Designing a minibinder against bacterial DinB

The target is the bacterial damage-inducible protein DinB, or possibly one domain of it: MKHYFKDLYNYHHATNQAIVKLLMDYQHLVTERSLGLISHSINAHQIWNARINGTQPFGVFETHSLENISKFDTANYHSTIEIIDSTNLEKVIEYNNSKGEPFSNAVADILFHISNHHSHHRGQLISDLKSSGIPSIVTDYIFYKRKPIAL

The starting design is an 84-residue minibinder: STPEDGMALYLMDVLDDPPVALYISEQGSARADRLFRQMKATKRAIEAEQRKGNGIGSPPVQKLFRKLLRLFRMLQAELERLSQ

A model of the two together, with the target as the first chain:
């Protein structure tokens, strides 16, 4: 299970970096919607890692420069790999709402959620990029994993 | 499209995310909670206009976008106050 999650986060990191490079190449066409969406995915990932690690979270609505998005994605990736390596995936992470009510999730479910959340907003982002006239790139997980067969 | 439309559409994309709701609730501010609820209600009103066939550029949707952005600026100010 740990190997699967590490490989999954290799995919998300590579895909986020490819998207940031694309956005840098077409920065004059990047909308506030697109910048907000990629920033939000980075923030939400960082916030979950911060809950696991007991460290300072980002603001959920922070908008970042494209250069900082690249740096924070890399930091998120390394933080998640460290969590996978050092933590029992069945470990329960506790947190509270504003009323002081406690909630919990297992680390494995948090890792799946972060992955699912990246994919969800990436779909919205790709749709906005197409509407903005930015060229499409392939982001599908299965194409990232695809290996050609030698003839 | 305008920068304001882009920001409103972004908020439409993320306001119902559990990570956003959880983040707002963790701030422990009744004012932030009220502003967030008003923003979600405004999103529902925008969706209702869209179901009537009123597009993004229509006067009723544009009015609601301006309301959504005003509420967002107030929420951001409250979040900034809480971080000090």
């Amino acid at each position: 299970m740990k190997h699967y999650f590490k490989d999954l986060y290799n995919y998300h990191h590579a895909t986020n970096q490819a998207i940031v490079k694309l956005l840098m190449d077409y920065q004059h066409l990047v909308t506030e919607r697109s910048l907000g969406l990629i920033s939000h995915s980075i923030n939400a990932h960082q916030i979950w890692n911060a809950r696991i690690n007991g460290t300072q979270p980002f603001g959920v609505f922070e908008t970042h420069s494209l250069e900082n998005i690249s740096k924070f994605d890399t930091a998120n990736y390394h933080s998640t790999i460290e969590i996978i390596d050092s933590t029992n995936l069945e470990k329960v992470i506790e947190y509270n709402n504003s009323k002081g009510e406690p909630f919990s999730n297992a680390v494995a479910d948090i890792l799946f959620h972060i992955s699912n959340h990246h994919s969800h907003h990436r779909g919205q982002l790709i749709s906005d990029l197409k509407s903005s006239g930015i060229p499409s790139i392939v982001t599908d997980y299965i194409f990232y994993k695809r290996k050609p067969i030698a003839l | 499209s305008t920068p304001e439309d882009g920001m409103a559409l972004y908020l439409m994309d993320v306001l119902d995310d559990p990570p956003v709701a959880l983040y707002i609730s963790e701030q422990g501010s009744a004012r932030a909670d009220r502003l967030f609820r008003q923003m979600k209600a405004t999103k529902r009103a925008i969706e209702a206009e869209q179901r009537k066939g009123n597009g993004i550029g229509s006067p009723p949707v544009q009015k609601l976008f301006r309301k959504l952005l005003r509420l967002f600026r107030m929420l951001q100010a409250e979040l900034e106050r809480l971080s000090q």

All structures and outcomes here are computed predictions, with no experimental measurement behind them.

The binder's first helix lies against target Arg33, Gly36, Leu37 and His40, and the following loop reaches target His40, His117 and His121. Its second helix covers a patch that includes target Ile47, Trp48, Arg51 and Tyr95, along with the loop carrying target Val60 and Phe61. Its fourth helix also meets that phenylalanine. Every mutation is in the binder, and each mutant is built on and compared with the current lead, the best design so far.

Mutant 1. Val14→Leu/Leu22→Phe changes a first-helix valine resting on target His40 and a second-helix leucine touching target Trp48, Arg51 and Tyr95. The way I see it, the pair is a large predicted loss for binding, and it is dropped. Leu14 adds target Phe61, but Phe22 keeps only target Tyr95. The flat ring may fit poorly where the branched leucine sits.

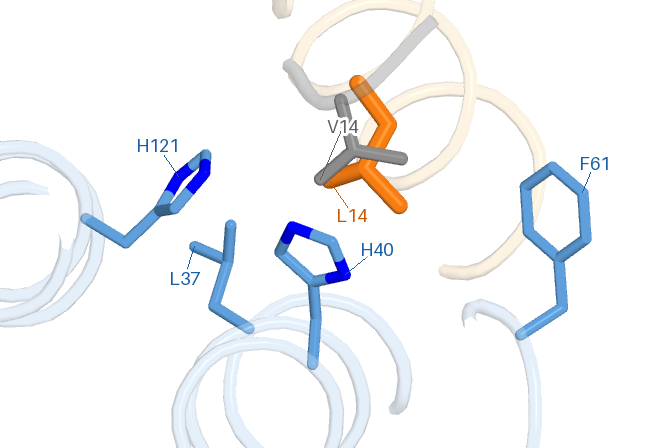
Val14→Leu beside target Leu37, His40, Phe61 and His121, with the old side chain gray, the new one orange and target residues blue. These views use one predicted model apiece and draw its polar contacts as dashes; only those that persist from model to model count as bonds in the text.

Mutant 2. Leu9→Tyr/Asp17→Ser replaces a first-helix leucine against target Arg33 and the loop aspartate that hydrogen-bonds to target His40, His117 and His121. The predicted effect on binding is strongly negative, so the lead stands. Tyr9 still meets target Arg33, while Ser17 loses the bond to target His121. Short, neutral serine is probably a poor substitute for a carboxylate among these histidines.

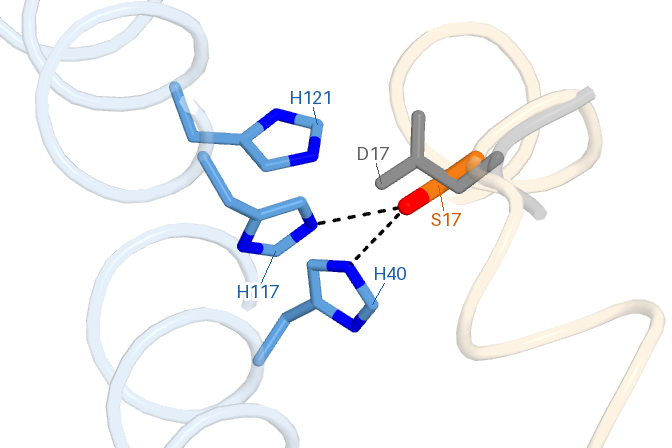
Asp17→Ser beside target His40, His117 and His121.

Mutant 3. Tyr10→Phe/Val14→Gln alters successive turns of the first helix, where Tyr10 covers target Arg33, Gly36, Leu37 and His40, and Val14 shares that histidine. This form is predicted to grip the target far less tightly and is discarded. It has no reliable bound arrangement, so contacts cannot explain the result, though burying a polar amide is often costly.

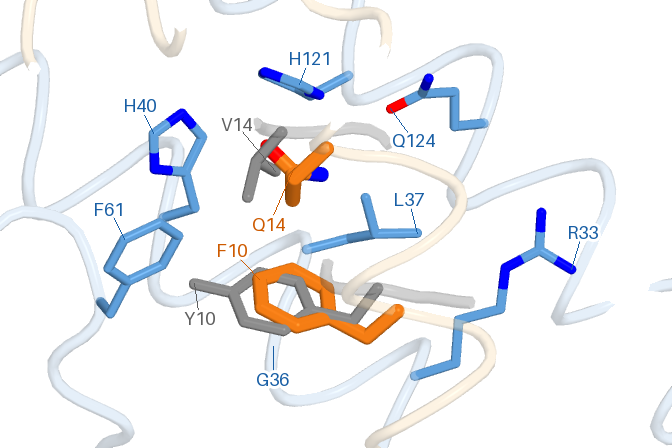
Tyr10→Phe/Val14→Gln with target Arg33, Gly36, Leu37, His40 and Phe61.

Mutant 4. Tyr23→Ile/Glu26→Tyr changes the second helix, where Tyr23 lies on target Ile47, Gly59 and Val60, and Glu26 forms a salt bridge with target Arg51. The modelled interaction loses strength against the current lead, which stays. Ile23 no longer reaches target Gly59, and Tyr26 only grazes target Arg51. Both the smaller covered surface and the missing charge pair could contribute.

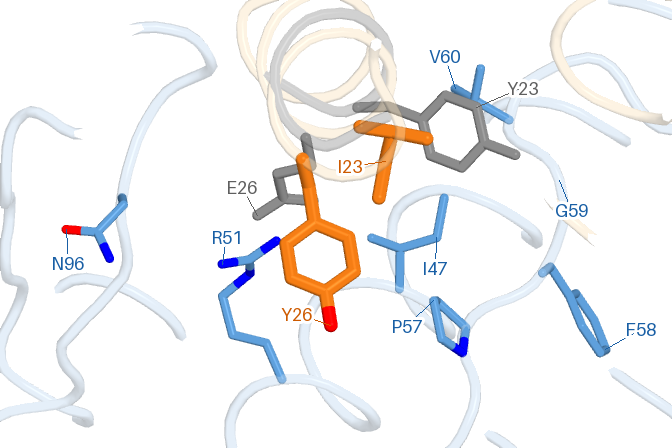
Tyr23→Ile/Glu26→Tyr with target Ile47, Arg51, Gly59 and Val60.

Mutant 5. Tyr10→Gln/Leu11→Phe replaces the ring spanning target Arg33, Gly36, Leu37 and His40, and the adjacent leucine on target Phe61. The change sharply decreases the binder's predicted affinity and is not kept. The binder cannot be placed with confidence, leaving no contacts to interpret. One guess is that flexible, polar glutamine cannot supply the broad packing face of a ring.

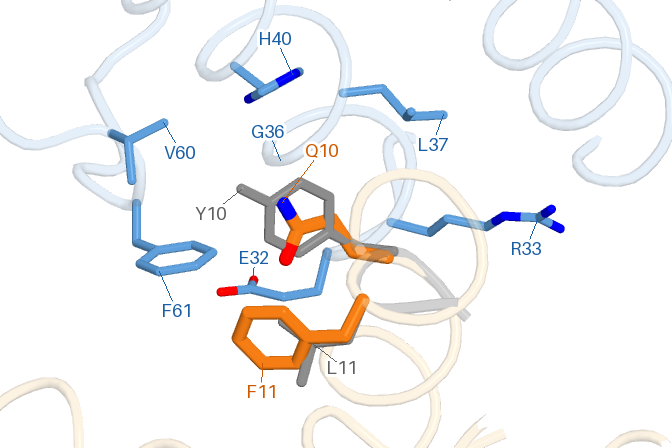
Tyr10→Gln/Leu11→Phe with target Arg33, Gly36, Leu37, His40 and Phe61.

Mutant 6. Asp17→His/Leu22→Asp changes the partner of target His40, His117 and His121, and the leucine on target Trp48, Arg51 and Tyr95. I read this as a large predicted loss for binding, and the lead is unchanged. No dependable complex emerges. On chemistry alone, another imidazole might crowd the histidines, and aspartate removes hydrophobic bulk from a largely aromatic patch.

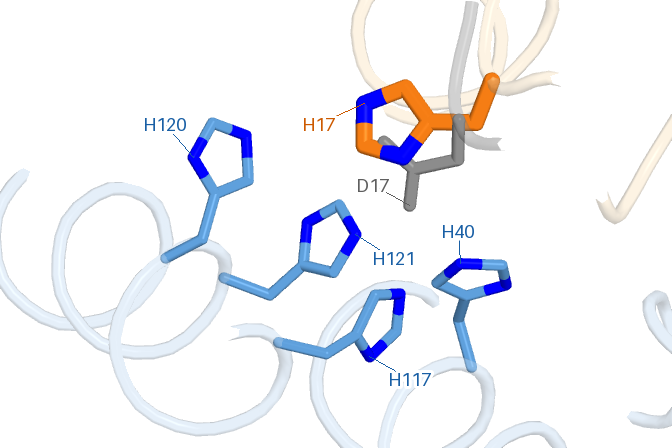
Asp17→His beside target His40, His117, His120 and His121.

Mutant 7. Tyr10→Phe/Leu75→Lys removes the hydroxyl from the ring over target Arg33, Gly36, Leu37 and His40, and replaces a fourth-helix leucine on target Phe61. The computed effect on binding is about neutral, and neither mutation is adopted. Phe10 keeps the tyrosine's partners and, like binder Val14, gains target Phe61, which Lys75 scarcely reaches. The second helix loses some packing against target Arg51 and Gly59. The hydroxyl looks dispensable, although gains and losses may be cancelling.

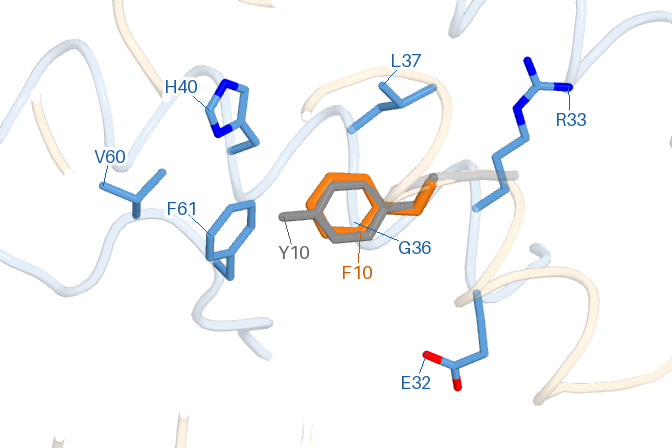
Tyr10→Phe with target Arg33, Gly36, Leu37, His40 and Phe61.

Mutant 8. Val14→Gln/Glu26→Ala changes the valine on target His40 and the glutamate paired with target Arg51. This form is expected to hold the target much less tightly and is set aside. Its placement is too uncertain to show why. Alanine cannot form a salt bridge, and Gln14 also appears in mutant 3, which casts suspicion on it without isolating it.

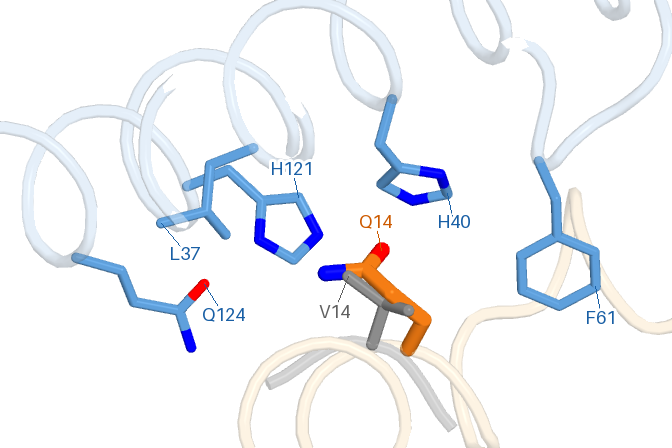
Val14→Gln beside target Leu37, His40, Phe61, His121 and Gln124.

Mutant 9. Val14→Arg/Pro19→Met replaces the valine on target His40 and a second-helix proline against target His113. The predicted interaction is far weaker than that of the current lead, which remains. Yet Arg14 adds target Phe61 and hydrogen-bonds to target His121 and Gln124, while Met19 trades target His113 for Ala44, Ile47 and Trp48. Binder Leu22 loses target Arg51. These contacts do not readily explain the result; perhaps burying arginine's charge costs more than its bonds repay.

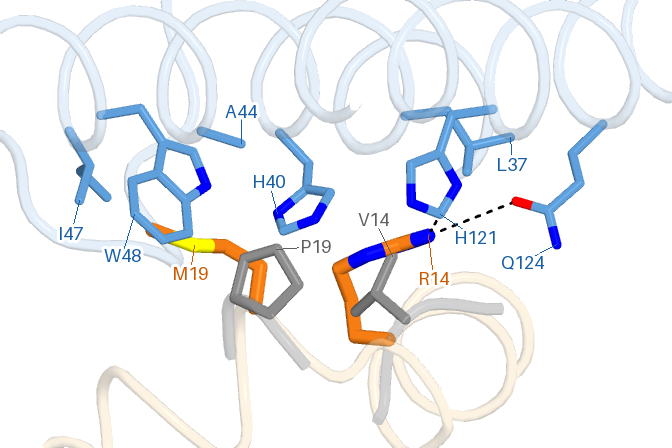
Val14→Arg/Pro19→Met with target His40, Ala44, Ile47, Trp48, His121 and Gln124.

Mutant 10. Val14→Ile/Tyr23→Trp enlarges the residue on target His40 and the ring on target Ile47, Gly59 and Val60. The change increases the binder's predicted affinity, and this mutant becomes the current lead. Ile14 adds target Phe61, as does binder Ile24. Trp23 keeps the tyrosine's partners and hydrogen-bonds to the backbone of target Phe58. Isoleucine plausibly fills spare room while preserving valine's branching, and the indole combines a broad face with a hydrogen-bond donor. Either or both could account for the gain.

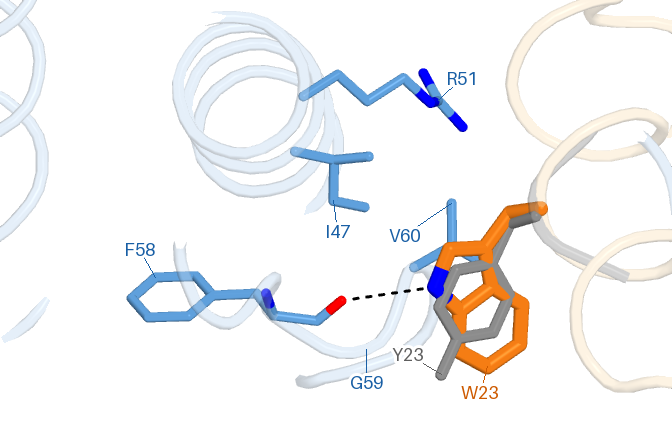
Tyr23→Trp with target Ile47, Arg51, Phe58, Gly59 and Val60.

Mutant 11. Tyr10→Phe/Pro19→Asp changes the tyrosine, which in this lead touches target Arg33, Gly36 and Leu37, and the proline on target His113. The way I see it, this is a large predicted gain for binding, and both mutations join the current lead. Phe10 adds target His40. Asp19 nestles against target Trp48 and His113 and hydrogen-bonds to both and to target His117. A carboxylate can accept bonds from their ring NH groups, as proline's side chain cannot. The neutral outcome of mutant 7 hints that Asp19 matters here, but neither mutation is tested alone.

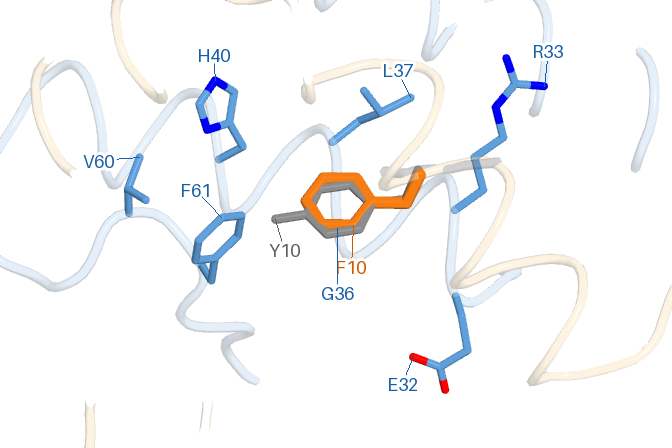
Tyr10→Phe with target Glu32, Arg33, Gly36, Leu37 and His40.

Mutant 12. Asp13→Glu/Ile14→Tyr alters a first-helix aspartate that pairs with target Arg33 and touches target Leu37 and Gln124, plus the isoleucine on target His40 and Phe61. The predicted effect on binding is strongly negative, and the pair is dropped. There is no trustworthy bound structure to inspect. Enlarging both neighbors may keep the helix from seating.

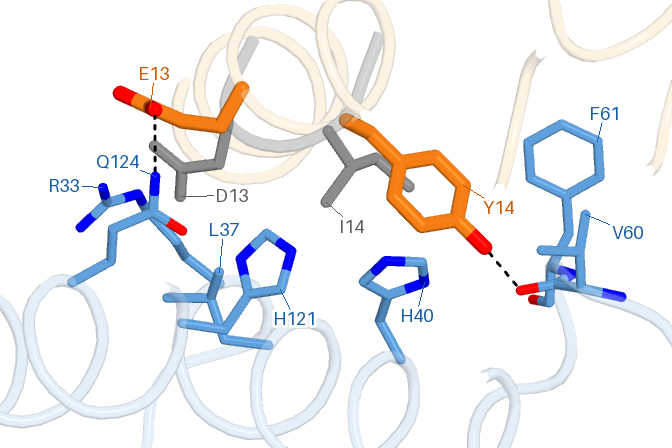
Asp13→Glu/Ile14→Tyr with target Arg33, Leu37, His40, Phe61 and Gln124.

Mutant 13. Phe10→Trp/Ile14→Phe enlarges the ring on target Arg33, Gly36, Leu37 and His40, and the isoleucine on target His40 and Phe61. This form is predicted to grip far less tightly, so the lead holds. Trp10 gains target Phe61 and a hydrogen bond to the backbone of target Gly36, but gives up target Leu37 and His40. Phe14 now meets target Gly36, Leu37, His40 and His121, and binder Gly6 loses its backbone bond to target Arg33. The reshuffling suggests that the extra bulk displaces the first helix.

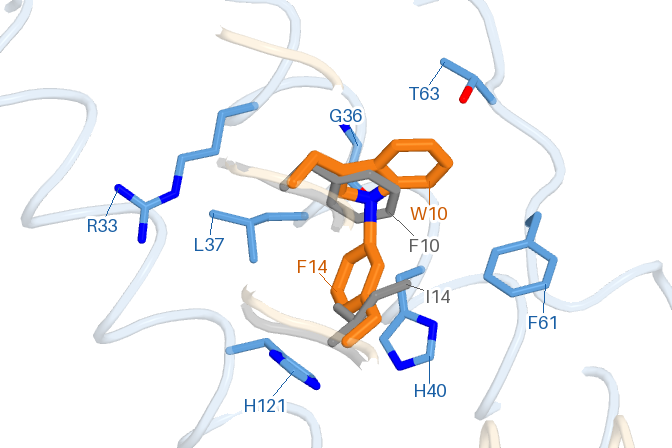
Phe10→Trp/Ile14→Phe with target Arg33, Gly36, Leu37, His40, Phe61 and His121.

Mutant 14. Trp23→Ile/Ser25→His replaces the indole that covers target Ile47, Gly59 and Val60 and bonds to target Phe58, along with a serine whose backbone bonds to target Ser98. The modelled interaction loses strength, and the current lead stays. His25 preserves the backbone bonding and adds target Asn97, but Ile23 loses target Phe58 and Gly59. Binder Val20 and Leu22 also part from target Val60 and Arg51, respectively, although binder Gln27 picks up a bond to target Phe58. As in mutant 4, isoleucine seems too small to replace the ring.

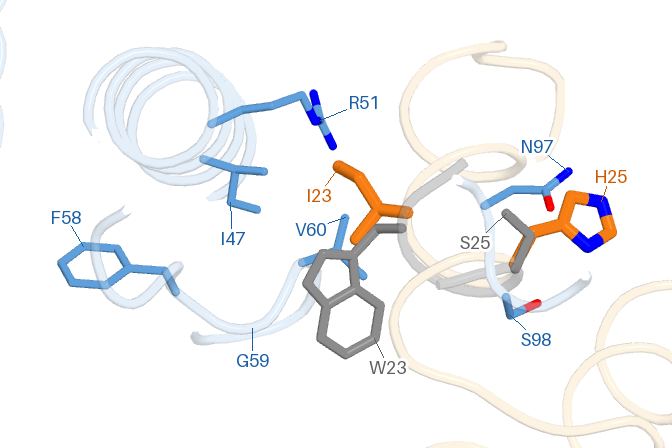
Trp23→Ile/Ser25→His with target Ile47, Phe58, Gly59, Val60, Asn97 and Ser98.

Mutant 15. Leu11→Arg/Asp33→Asn changes a leucine that now only brushes target Phe61 and a third-helix aspartate just within reach of target Ser98. The change decreases the binder's computed affinity and is not kept. Arg11 finds no stable partner, and binder Asn33 stays marginal. Binder Met7 gains target Glu32, while binder Gly6 loses its bond to target Arg33. The mutated residues' own contacts explain little, though the first helix may shift.

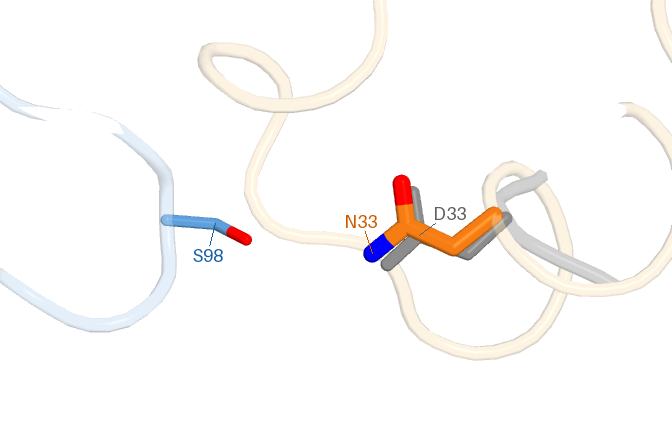
Binder Asp33→Asn beside target Ser98.

Mutant 16. Leu9→Ile/Ile24→Leu swaps isomers at positions touching target Arg33 and Phe61, respectively. To my eye, this is essentially a non-event for predicted binding, and the lead is unchanged. Both residues keep their partners, and binder Met7 gains target Glu32. These positions appear to tolerate modest changes in hydrophobic shape.

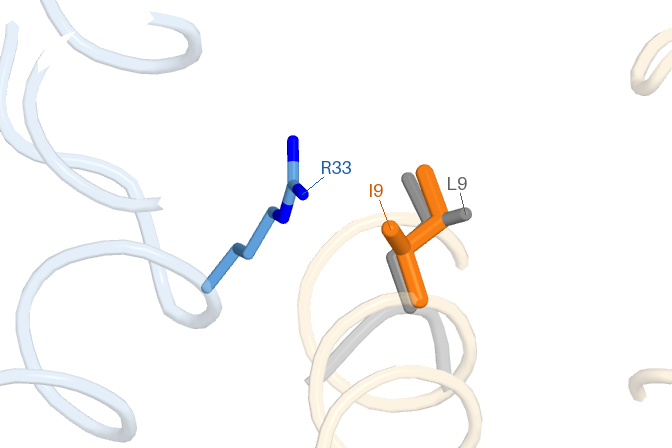
Leu9→Ile beside target Arg33.

Mutant 17. Pro3→Arg/Glu26→Val replaces a first-helix proline that grazes target Glu32 and the glutamate bridging to target Arg51. The predicted effect on binding is negative, and neither mutation is retained. Arg3 rests against target Glu32, but Val26 only skims target Asn96, Asn97 and Ser98, and binder Leu22 loses target Arg51. The salt bridge is probably worth more than the new peripheral contact.

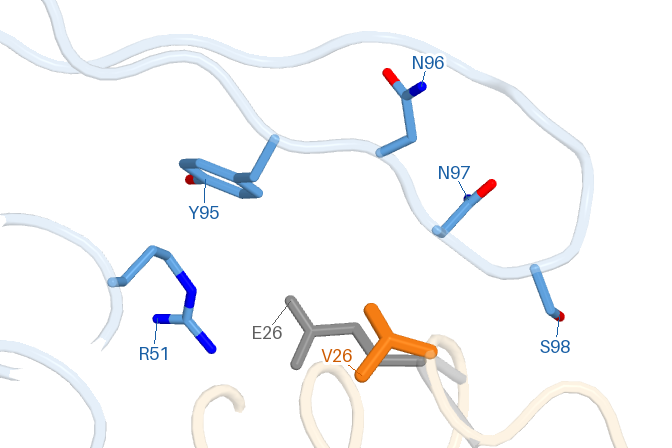
Glu26→Val with target Arg51, Tyr95, Asn96, Asn97 and Ser98.

Mutant 18. Leu11→Glu/Asp19→Glu changes the leucine near target Phe61 and the aspartate bonded to target Trp48, His113 and His117. This form is predicted to grip much less tightly and is discarded. Glu11 makes no lasting contact. Glu19 adds packing against target Ala44 and His117 but loses the hydrogen bond to the latter, and binder Val20 loses target Val60. The extra methylene may misplace the carboxylate, though a charge at position 11, as in mutant 15, could also contribute.

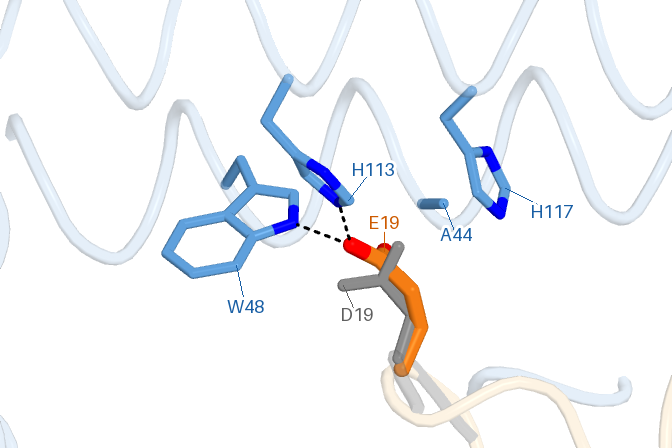
Asp19→Glu beside target Ala44, Trp48, His113 and His117.

The best design overall is mutant 11, which carries Tyr10→Phe/Val14→Ile/Pro19→Asp/Tyr23→Trp. Its interface is modelled with confidence, and it is predicted to bind far better than the starting design.

Its sequence is: STPEDGMALFLMDILDDPDVALWISEQGSARADRLFRQMKATKRAIEAEQRKGNGIGSPPVQKLFRKLLRLFRMLQAELERLSQ

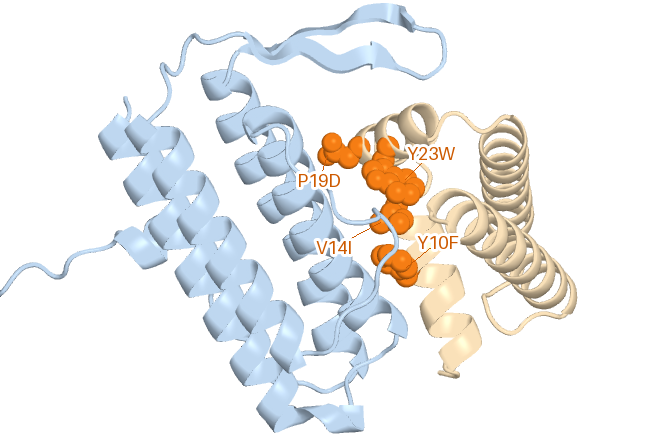
The whole final complex, with the target pale blue, the binder pale orange and side chains that differ from the start as orange spheres.

The predictions favor a binder with short acidic side chains facing the target's histidines: Asp17 for target His40, His117 and His121, and Asp19 for target Trp48, His113 and His117. On either side they favor closely fitted hydrophobic residues. Binder Phe10 lies over target Gly36 and Leu37, Ile14 between target His40 and Phe61, Leu22 against target Trp48 and Tyr95, and Trp23 along the target loop from Phe58 to Val60. Salt bridges from binder Asp13 to target Arg33 and from binder Glu26 to target Arg51 flank this core. Binder Val20, Ile24, Phe72, Leu75 and Leu79 surround target Phe61, while binder Gly6 and Ser25 supply backbone hydrogen bonds.

Because the mutations come in pairs, lessons about single positions remain inferences. The predictions disfavor designs with polar or aromatic residues, or even leucine, at binder position 14, glutamine or tryptophan at 10, or a charge at 11. They also argue against replacing binder Asp17, Leu22 or Glu26, lengthening Asp19, or removing the ring at 23. Added contacts alone are a poor guide: the favored side chains extend the interface while largely preserving the packing and hydrogen bonds already there.